Interviewer: A lone asparagine sits where a helix gives way to a loop in our target, the omega subunit of DNA-directed RNA polymerase from Campylobacterota.

The target reads: MRTEQITARALKQVGDDRYKLSLIVAKRAEALANGAIALVDADTSKMKFADIALLEVAEGKIGLEAIVEGK

The starting antibody Fv reads: VH: QVQLVQSGAEVKKPGASVKVSCKASGYTFTNYVINWMRQAPGQGLEWMGWILPSSGRTTYADKFQGRVTFTLDTSISTAYMELSRLRSDDTAVYYCARQEVYGPINAFDKWGQGTLVTVSS VL: DVVMTQSPLSLPVTLGQPASISCRSSQSLLHSNGNTNLHWYLQKPGQSPQLLIYLASNRAWGVPDRFSGSGSGTDFTLKISRVEAEDVGVYYCMQLLNQLATFGQGTKLEIK

Here is the predicted structure of the unmutated complex.
Amino acid sequence: MRTEQITARALKQVGDDRYKLSLIVAKRAEALANGAIALVDADTSKMKFADIALLEVAEGKIGLEAIVEGK
Amino acid sequence: QVQLVQSGAEVKKPGASVKVSCKASGYTFTNYVINWMRQAPGQGLEWMGWILPSSGRTTYADKFQGRVTFTLDTSISTAYMELSRLRSDDTAVYYCARQEVYGPINAFDKWGQGTLVTVSS
Amino acid sequence: DVVMTQSPLSLPVTLGQPASISCRSSQSLLHSNGNTNLHWYLQKPGQSPQLLIYLASNRAWGVPDRFSGSGSGTDFTLKISRVEAEDVGVYYCMQLLNQLATFGQGTKLEIK
Repeated sequence: MRTEQITARALKQVGDDRYKLSLIVAKRAEALANGAIALVDADTSKMKFADIALLEVAEGKIGLEAIVEGK
Repeated sequence: QVQLVQSGAEVKKPGASVKVSCKASGYTFTNYVINWMRQAPGQGLEWMGWILPSSGRTTYADKFQGRVTFTLDTSISTAYMELSRLRSDDTAVYYCARQEVYGPINAFDKWGQGTLVTVSS
Repeated sequence: DVVMTQSPLSLPVTLGQPASISCRSSQSLLHSNGNTNLHWYLQKPGQSPQLLIYLASNRAWGVPDRFSGSGSGTDFTLKISRVEAEDVGVYYCMQLLNQLATFGQGTKLEIK
């Protein structure tokens, strides 16, 4: 799946709100950098954390409420 | 209150298998990865791998690949570790511990009480 | 594989005196965001391990402020400013790089 297709799917998951998407991706990328387990099948040694987070949103694995609860 | 309660001690013969349970309570089971560790008598902690309760995805440490299987039953918030073809050097206390999926802090913040598995002829 | 090496492996300490435990990793644990995936656990006699310090320097909930962690990259230190009887046990560092965990060998702290 190409990056633009992943971004489009991720935007749909957050109601086409680009600001909300960027917040979710940034918070999740930080958690992944701190050792969190990816919710999608991704090679964390090769992929950027932001790209993994974006894919997690696109697959419906993570949203804003999960990030707030996890703080 | 958050708890991880493990099954009781087991005595096994070489060549057998053992299945240890880890029942979670007091939190949303699918919000935490379950990690498995063991500790041989008088020795240090050894990481065995993890299972992601939301999907069932697993990773096993290389040493245990092919002998260990992690499973779960989300309806009762329980994770399982099965170790096959047991040897005497598998004698250890086995621990489960949880790791946040979503949070910025991804250490193992709650541990089960441990399950002693003794492998002897 | 990331190898974690602790020193000393045995640490006898007089009550009220400071203690210091070293942990070294075979690879840098520093990410580009400045965070370090290095954690410390205490296993008191007859108990399960408990989280003490996370991300090198942050005390877990309920951990007394006499415990502190420091370091980055490959060299890490756990310090106890004034050892109490309840601090007896085995201290483990753990790394969590690329979703894989490795523990140090443990440092047994005893009151002499």

Designer: Structures and binding outcomes here are all computed, not measured. Numbering is sequential along each chain; antibody residues are marked heavy or light, and the rest are the target's.

Interviewer: The first step is heavy P104→I in CDR-H3. The starting design has no reliable pose, so its contacts are unknown. Is predicted binding diminished?

Designer: No, it is about the same, and the start remains the incumbent, our best so far. The isoleucine rests against E30 and makes a backbone hydrogen bond to N34, without evident benefit.

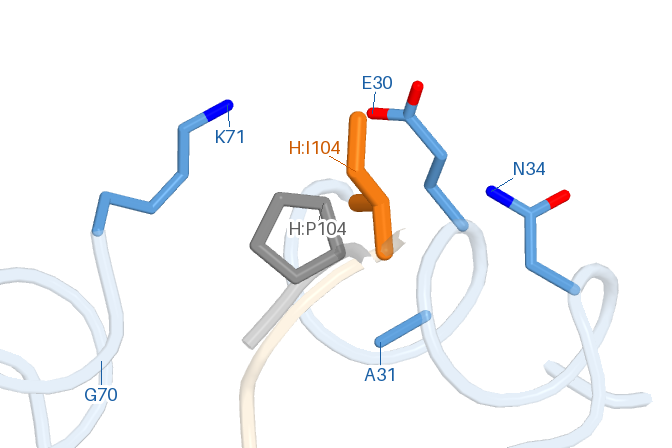
Heavy P104→I near E30 and N34, with the old side chain gray, the new one orange and target residues blue. Throughout, dashed lines are the polar contacts of just the one model drawn; the text follows the consensus of the predictions, so the two can differ.

Interviewer: I'm tempted to drop heavy P104→G with light Q99→D, in CDR-L3. Would I miss a better binder?

Designer: No, drop it; predicted binding declines, and no dependable pose emerges. Glycine may loosen the loop, but its effect is inseparable from the aspartate's.

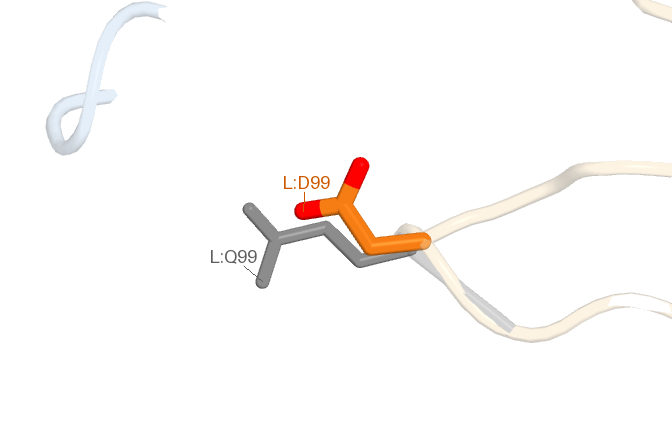
Light Q99→D, with the old binder laid onto the new pose.

Interviewer: Against the incumbent, does heavy P104→E with light N98→R, in CDR-L3, improve binding?

Designer: No, it is predicted to be on a par, so the incumbent stays. The arginine touches S45. The glutamate forms a salt bridge with K27 but lies near E30, so attraction and repulsion may cancel.

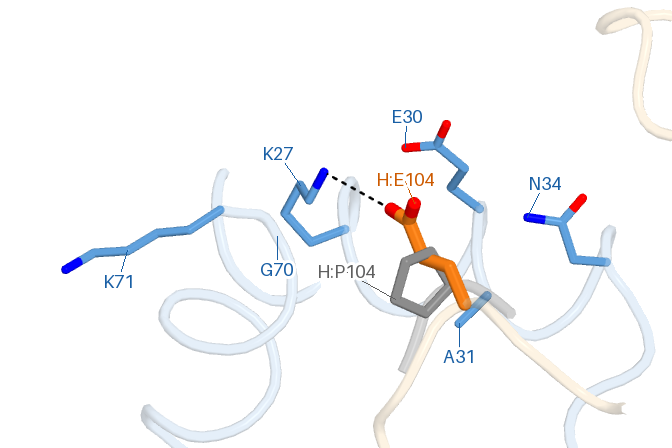
Heavy P104→E near K27, E30 and N34.

Interviewer: Is binding diminished by heavy R57→Y in CDR-H2?

Designer: Yes, in the prediction. An aromatic ring replaces a positive charge, but there are no trustworthy contacts to explain the decline.

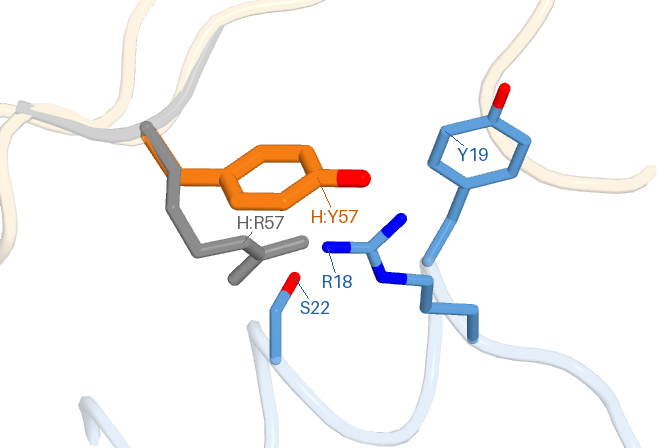
Heavy R57→Y near R18, Y19 and S22, with the old binder laid onto the new pose.

Interviewer: Would skipping heavy V101→P, in CDR-H3, with light Q99→N mean missing a better binder?

Designer: No, modelled binding falls and the pose stays uncertain. Proline removes a backbone hydrogen-bond donor and asparagine shortens the amide's reach; either might matter.

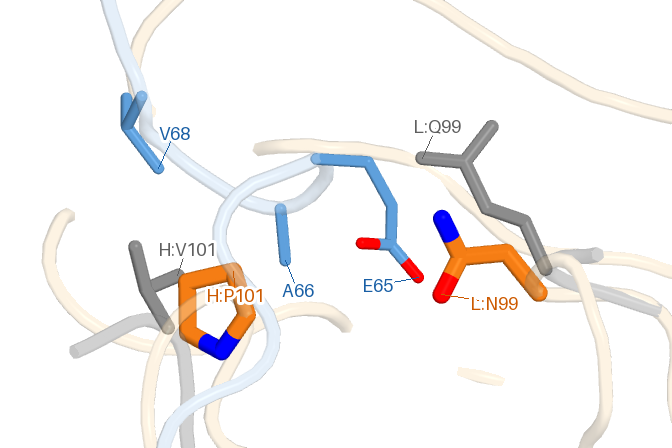
Heavy V101→P and light Q99→N near E65, A66 and V68, with the old binder laid onto the new pose.

Interviewer: Does heavy V33→M in CDR-H1, with heavy N106→H in CDR-H3, improve on the incumbent?

Designer: No, predicted binding declines. Both side chains grow, but without a settled pose I cannot blame crowding.

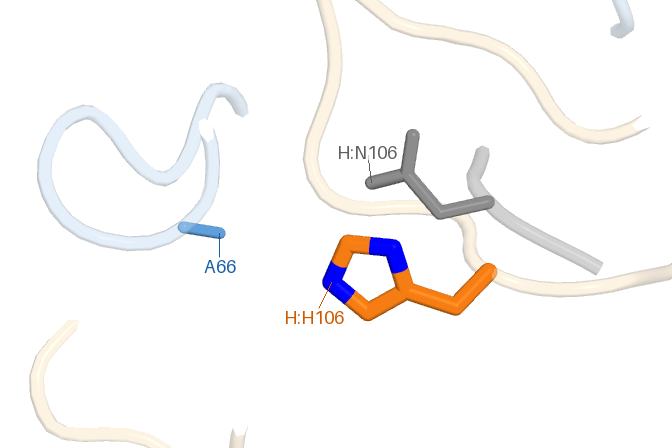
Heavy N106→H near A66, with the old binder laid onto the new pose.

Interviewer: Does binding weaken with heavy R57→A plus heavy E100→L, in CDR-H3?

Designer: Yes, it is expected to. Two charges disappear, and the placement remains too doubtful to say which matters.

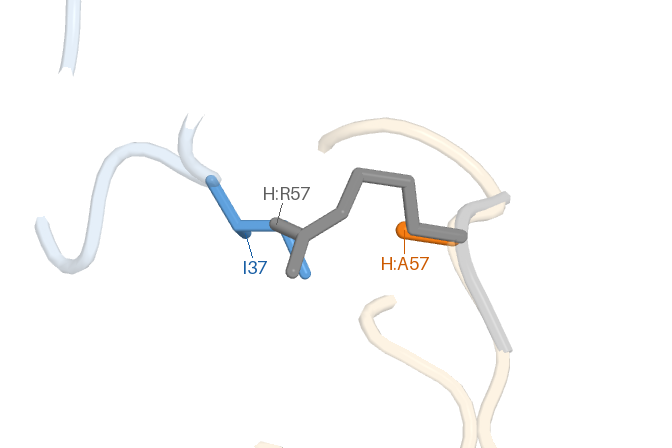
Heavy R57→A near I37, with the old binder laid onto the new pose.

Interviewer: Suppose I discard heavy W50→Y, in CDR-H2, with heavy V101→Y. Am I losing a better binder?

Designer: No, computed binding drops. One side chain shrinks and the other grows, with no firm pose to supply a reason.

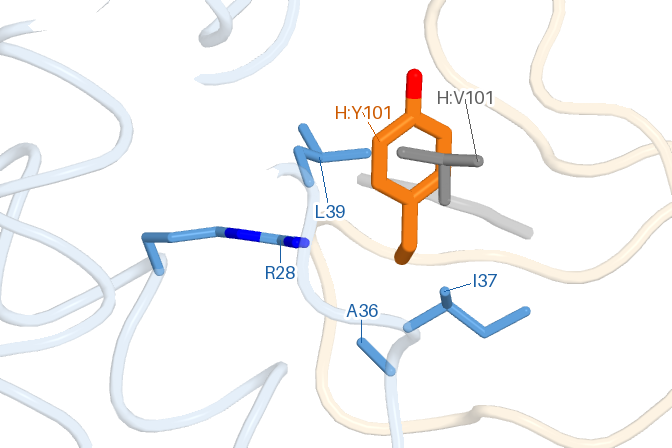
Heavy V101→Y near R28, I37 and L39.

Interviewer: Does reversing a charge with heavy R57→E improve binding?

Designer: No, predicted binding declines, with the pose unresolved. Tyrosine and glutamate each lose as single changes, suggesting that arginine offers something useful here.

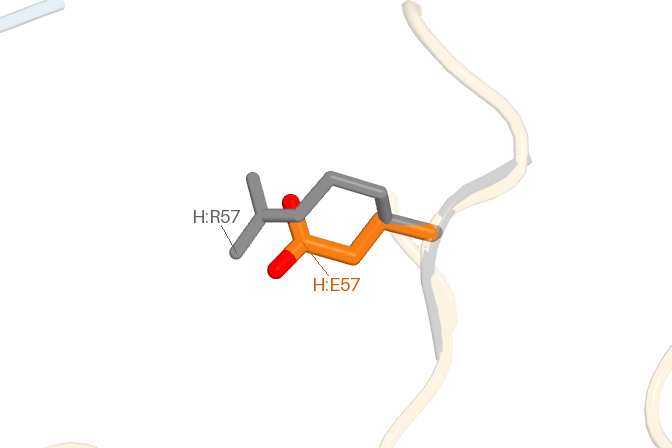
Heavy R57→E, with the old binder laid onto the new pose.

Interviewer: Is binding diminished when heavy W50→Y comes with light L96→H, in CDR-L3?

Designer: Yes, modelled binding is weaker, again without a credible pose. Both pairs that replace the tryptophan lose, though neither isolates it.

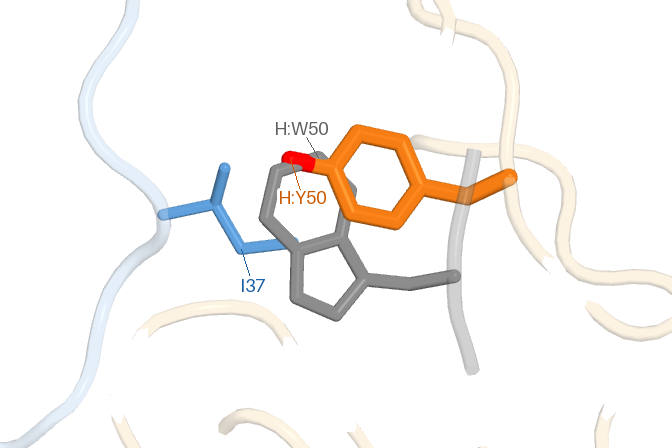
Heavy W50→Y beside I37.

Interviewer: I'm tempted to drop heavy N106→I. Would that mean missing a better binder?

Designer: Yes, keep it; it is predicted to bind better and becomes the incumbent. The isoleucine lies against N34, G35 and A36. Glycine and alanine leave this turn accessible, plausibly letting a branched nonpolar side chain fit closely.

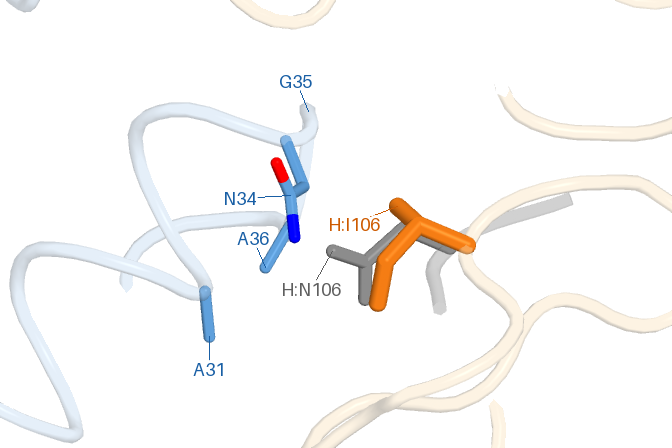
Heavy N106→I near N34, G35 and A36.

Interviewer: Next come light N35→Y and light Q99→F. Light N35, in CDR-L1, touches and hydrogen-bonds to N34. Light Q99 meets I37 and T44 and hydrogen-bonds to the A38 backbone. Does binding improve?

Designer: No, predicted binding falls sharply, and the pose becomes unreliable. Bulky rings probably cannot reproduce those amide hydrogen bonds, though either change could be responsible.

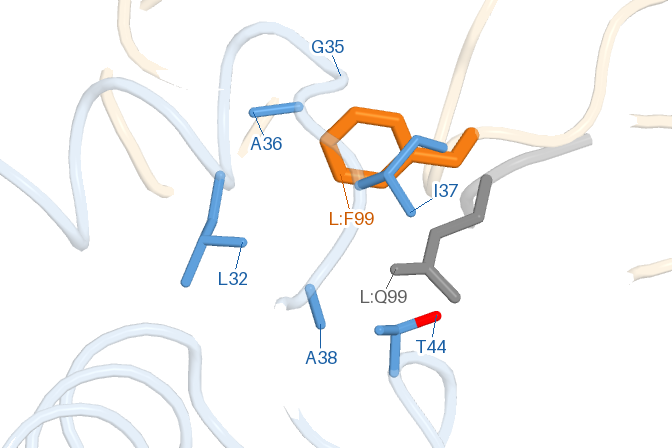
Light Q99→F near I37, A38 and T44, with the variant laid onto the earlier design's pose.

Interviewer: Now take heavy P104→I with heavy I106→Q. The proline has no consistent contact, while heavy I106 covers N34, G35 and A36. Is binding diminished?

Designer: No, predicted binding is greatly enhanced, and both changes enter the incumbent. Heavy I104 meets E30 and makes a backbone hydrogen bond to N34. Heavy Q106 keeps the packing and adds a hydrogen bond to the A36 backbone. Elsewhere, heavy R57 loses its packing against D41, and heavy V101 against L39.

Glutamine may be long enough both to pack and to bond where the original asparagine is not. Still, heavy P104→I is neutral alone only in the starting background, as far as we know, so neither change gets sole credit.

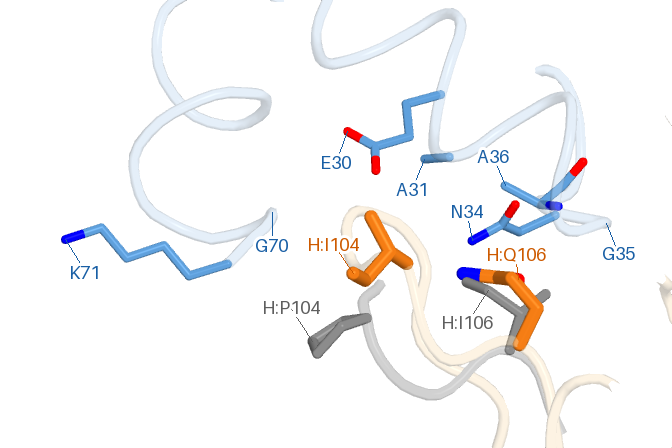
Heavy P104→I and heavy I106→Q near E30, N34, G35 and A36.

Interviewer: Heavy L52 rests against L39. Would omitting heavy L52→G cost me a better binder?

Designer: No, omit it; computed binding is far worse, with no convincing pose. Glycine removes the side chain, so that leucine-to-leucine contact probably helps anchor the antibody.

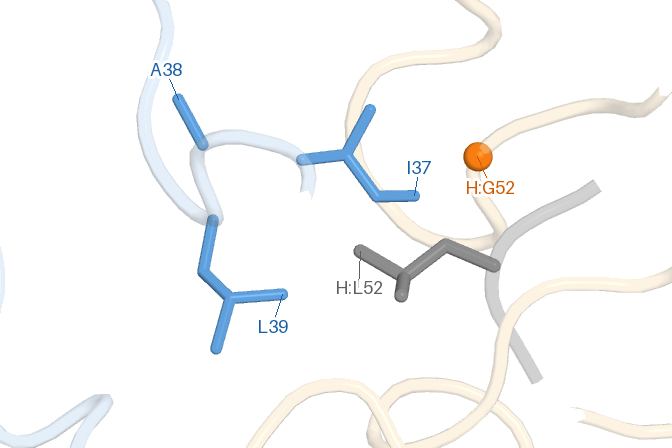
Heavy L52→G near I37, A38 and L39.

Interviewer: Consider heavy L52→I with heavy R57→L. The old leucine touches L39, and the arginine hydrogen-bonds to the A38 backbone. Does this beat the incumbent?

Designer: No, predicted binding declines steeply. Heavy I52 contacts I37 and L39, but heavy L57 only grazes L39 and V40. Heavy V101 and heavy Y102 gain contact with L39; the tyrosine also bonds to the G63 backbone while leaving E65 and E69. Losing the arginine's hydrogen bond may hurt, as may this rearrangement, but the two changes cannot be separated.

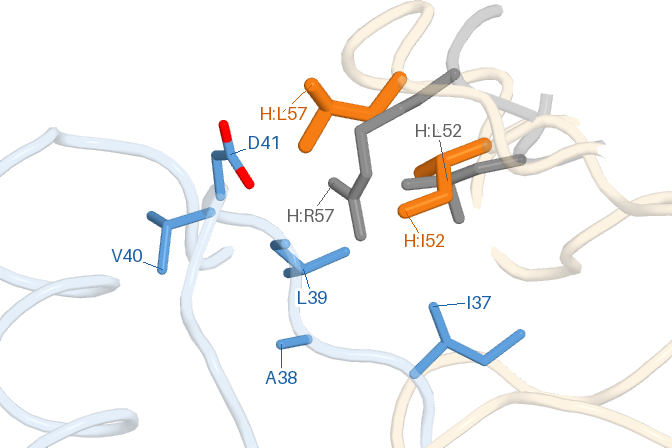
Heavy L52→I and heavy R57→L near I37, A38, L39 and V40.

Interviewer: Which design is best overall?

Designer: The one carrying heavy P104→I and heavy N106→Q. Its predicted binding is far better than the start's, with moderate confidence in the interface.

It reads: VH: QVQLVQSGAEVKKPGASVKVSCKASGYTFTNYVINWMRQAPGQGLEWMGWILPSSGRTTYADKFQGRVTFTLDTSISTAYMELSRLRSDDTAVYYCARQEVYGIIQAFDKWGQGTLVTVSS VL: DVVMTQSPLSLPVTLGQPASISCRSSQSLLHSNGNTNLHWYLQKPGQSPQLLIYLASNRAWGVPDRFSGSGSGTDFTLKISRVEAEDVGVYYCMQLLNQLATFGQGTKLEIK

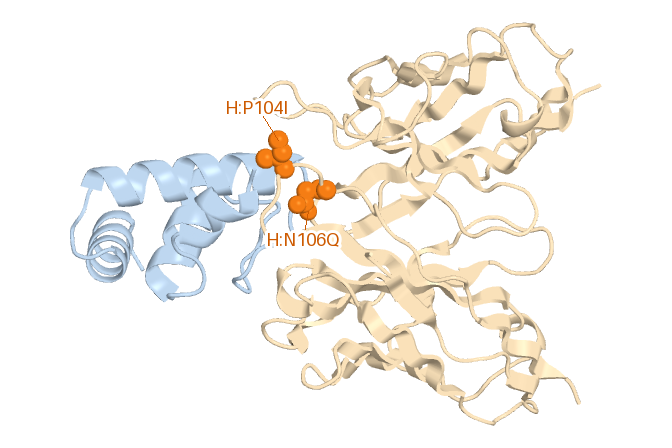
The final complex, with the target pale blue, the binder pale orange and side chains that differ from the start as orange spheres.

Interviewer: What does this target want from a binder?

Designer: The predictions favor surrounding N34 and hydrogen-bonding to the nearby backbone. Light N33 and light N35 bond to N34, while light L55 packs against it. Light H31 and light N37 reach the backbone at A33, heavy Q99 at G35, heavy Q106 at A36, and heavy R57 and light Q99 at A38. These bonding positions suit polar side chains, mostly amides.

Around them, the models favor nonpolar or aromatic packing: heavy V33 and heavy W50 on I37, heavy L52 on L39, and heavy Y102 on I62, E65 and E69. They disfavor glycine at heavy 52, replacing heavy R57, and rings at light 35 and light 99 together. In CDR-H3, the favored pairing is isoleucine at heavy 104 with glutamine at heavy 106.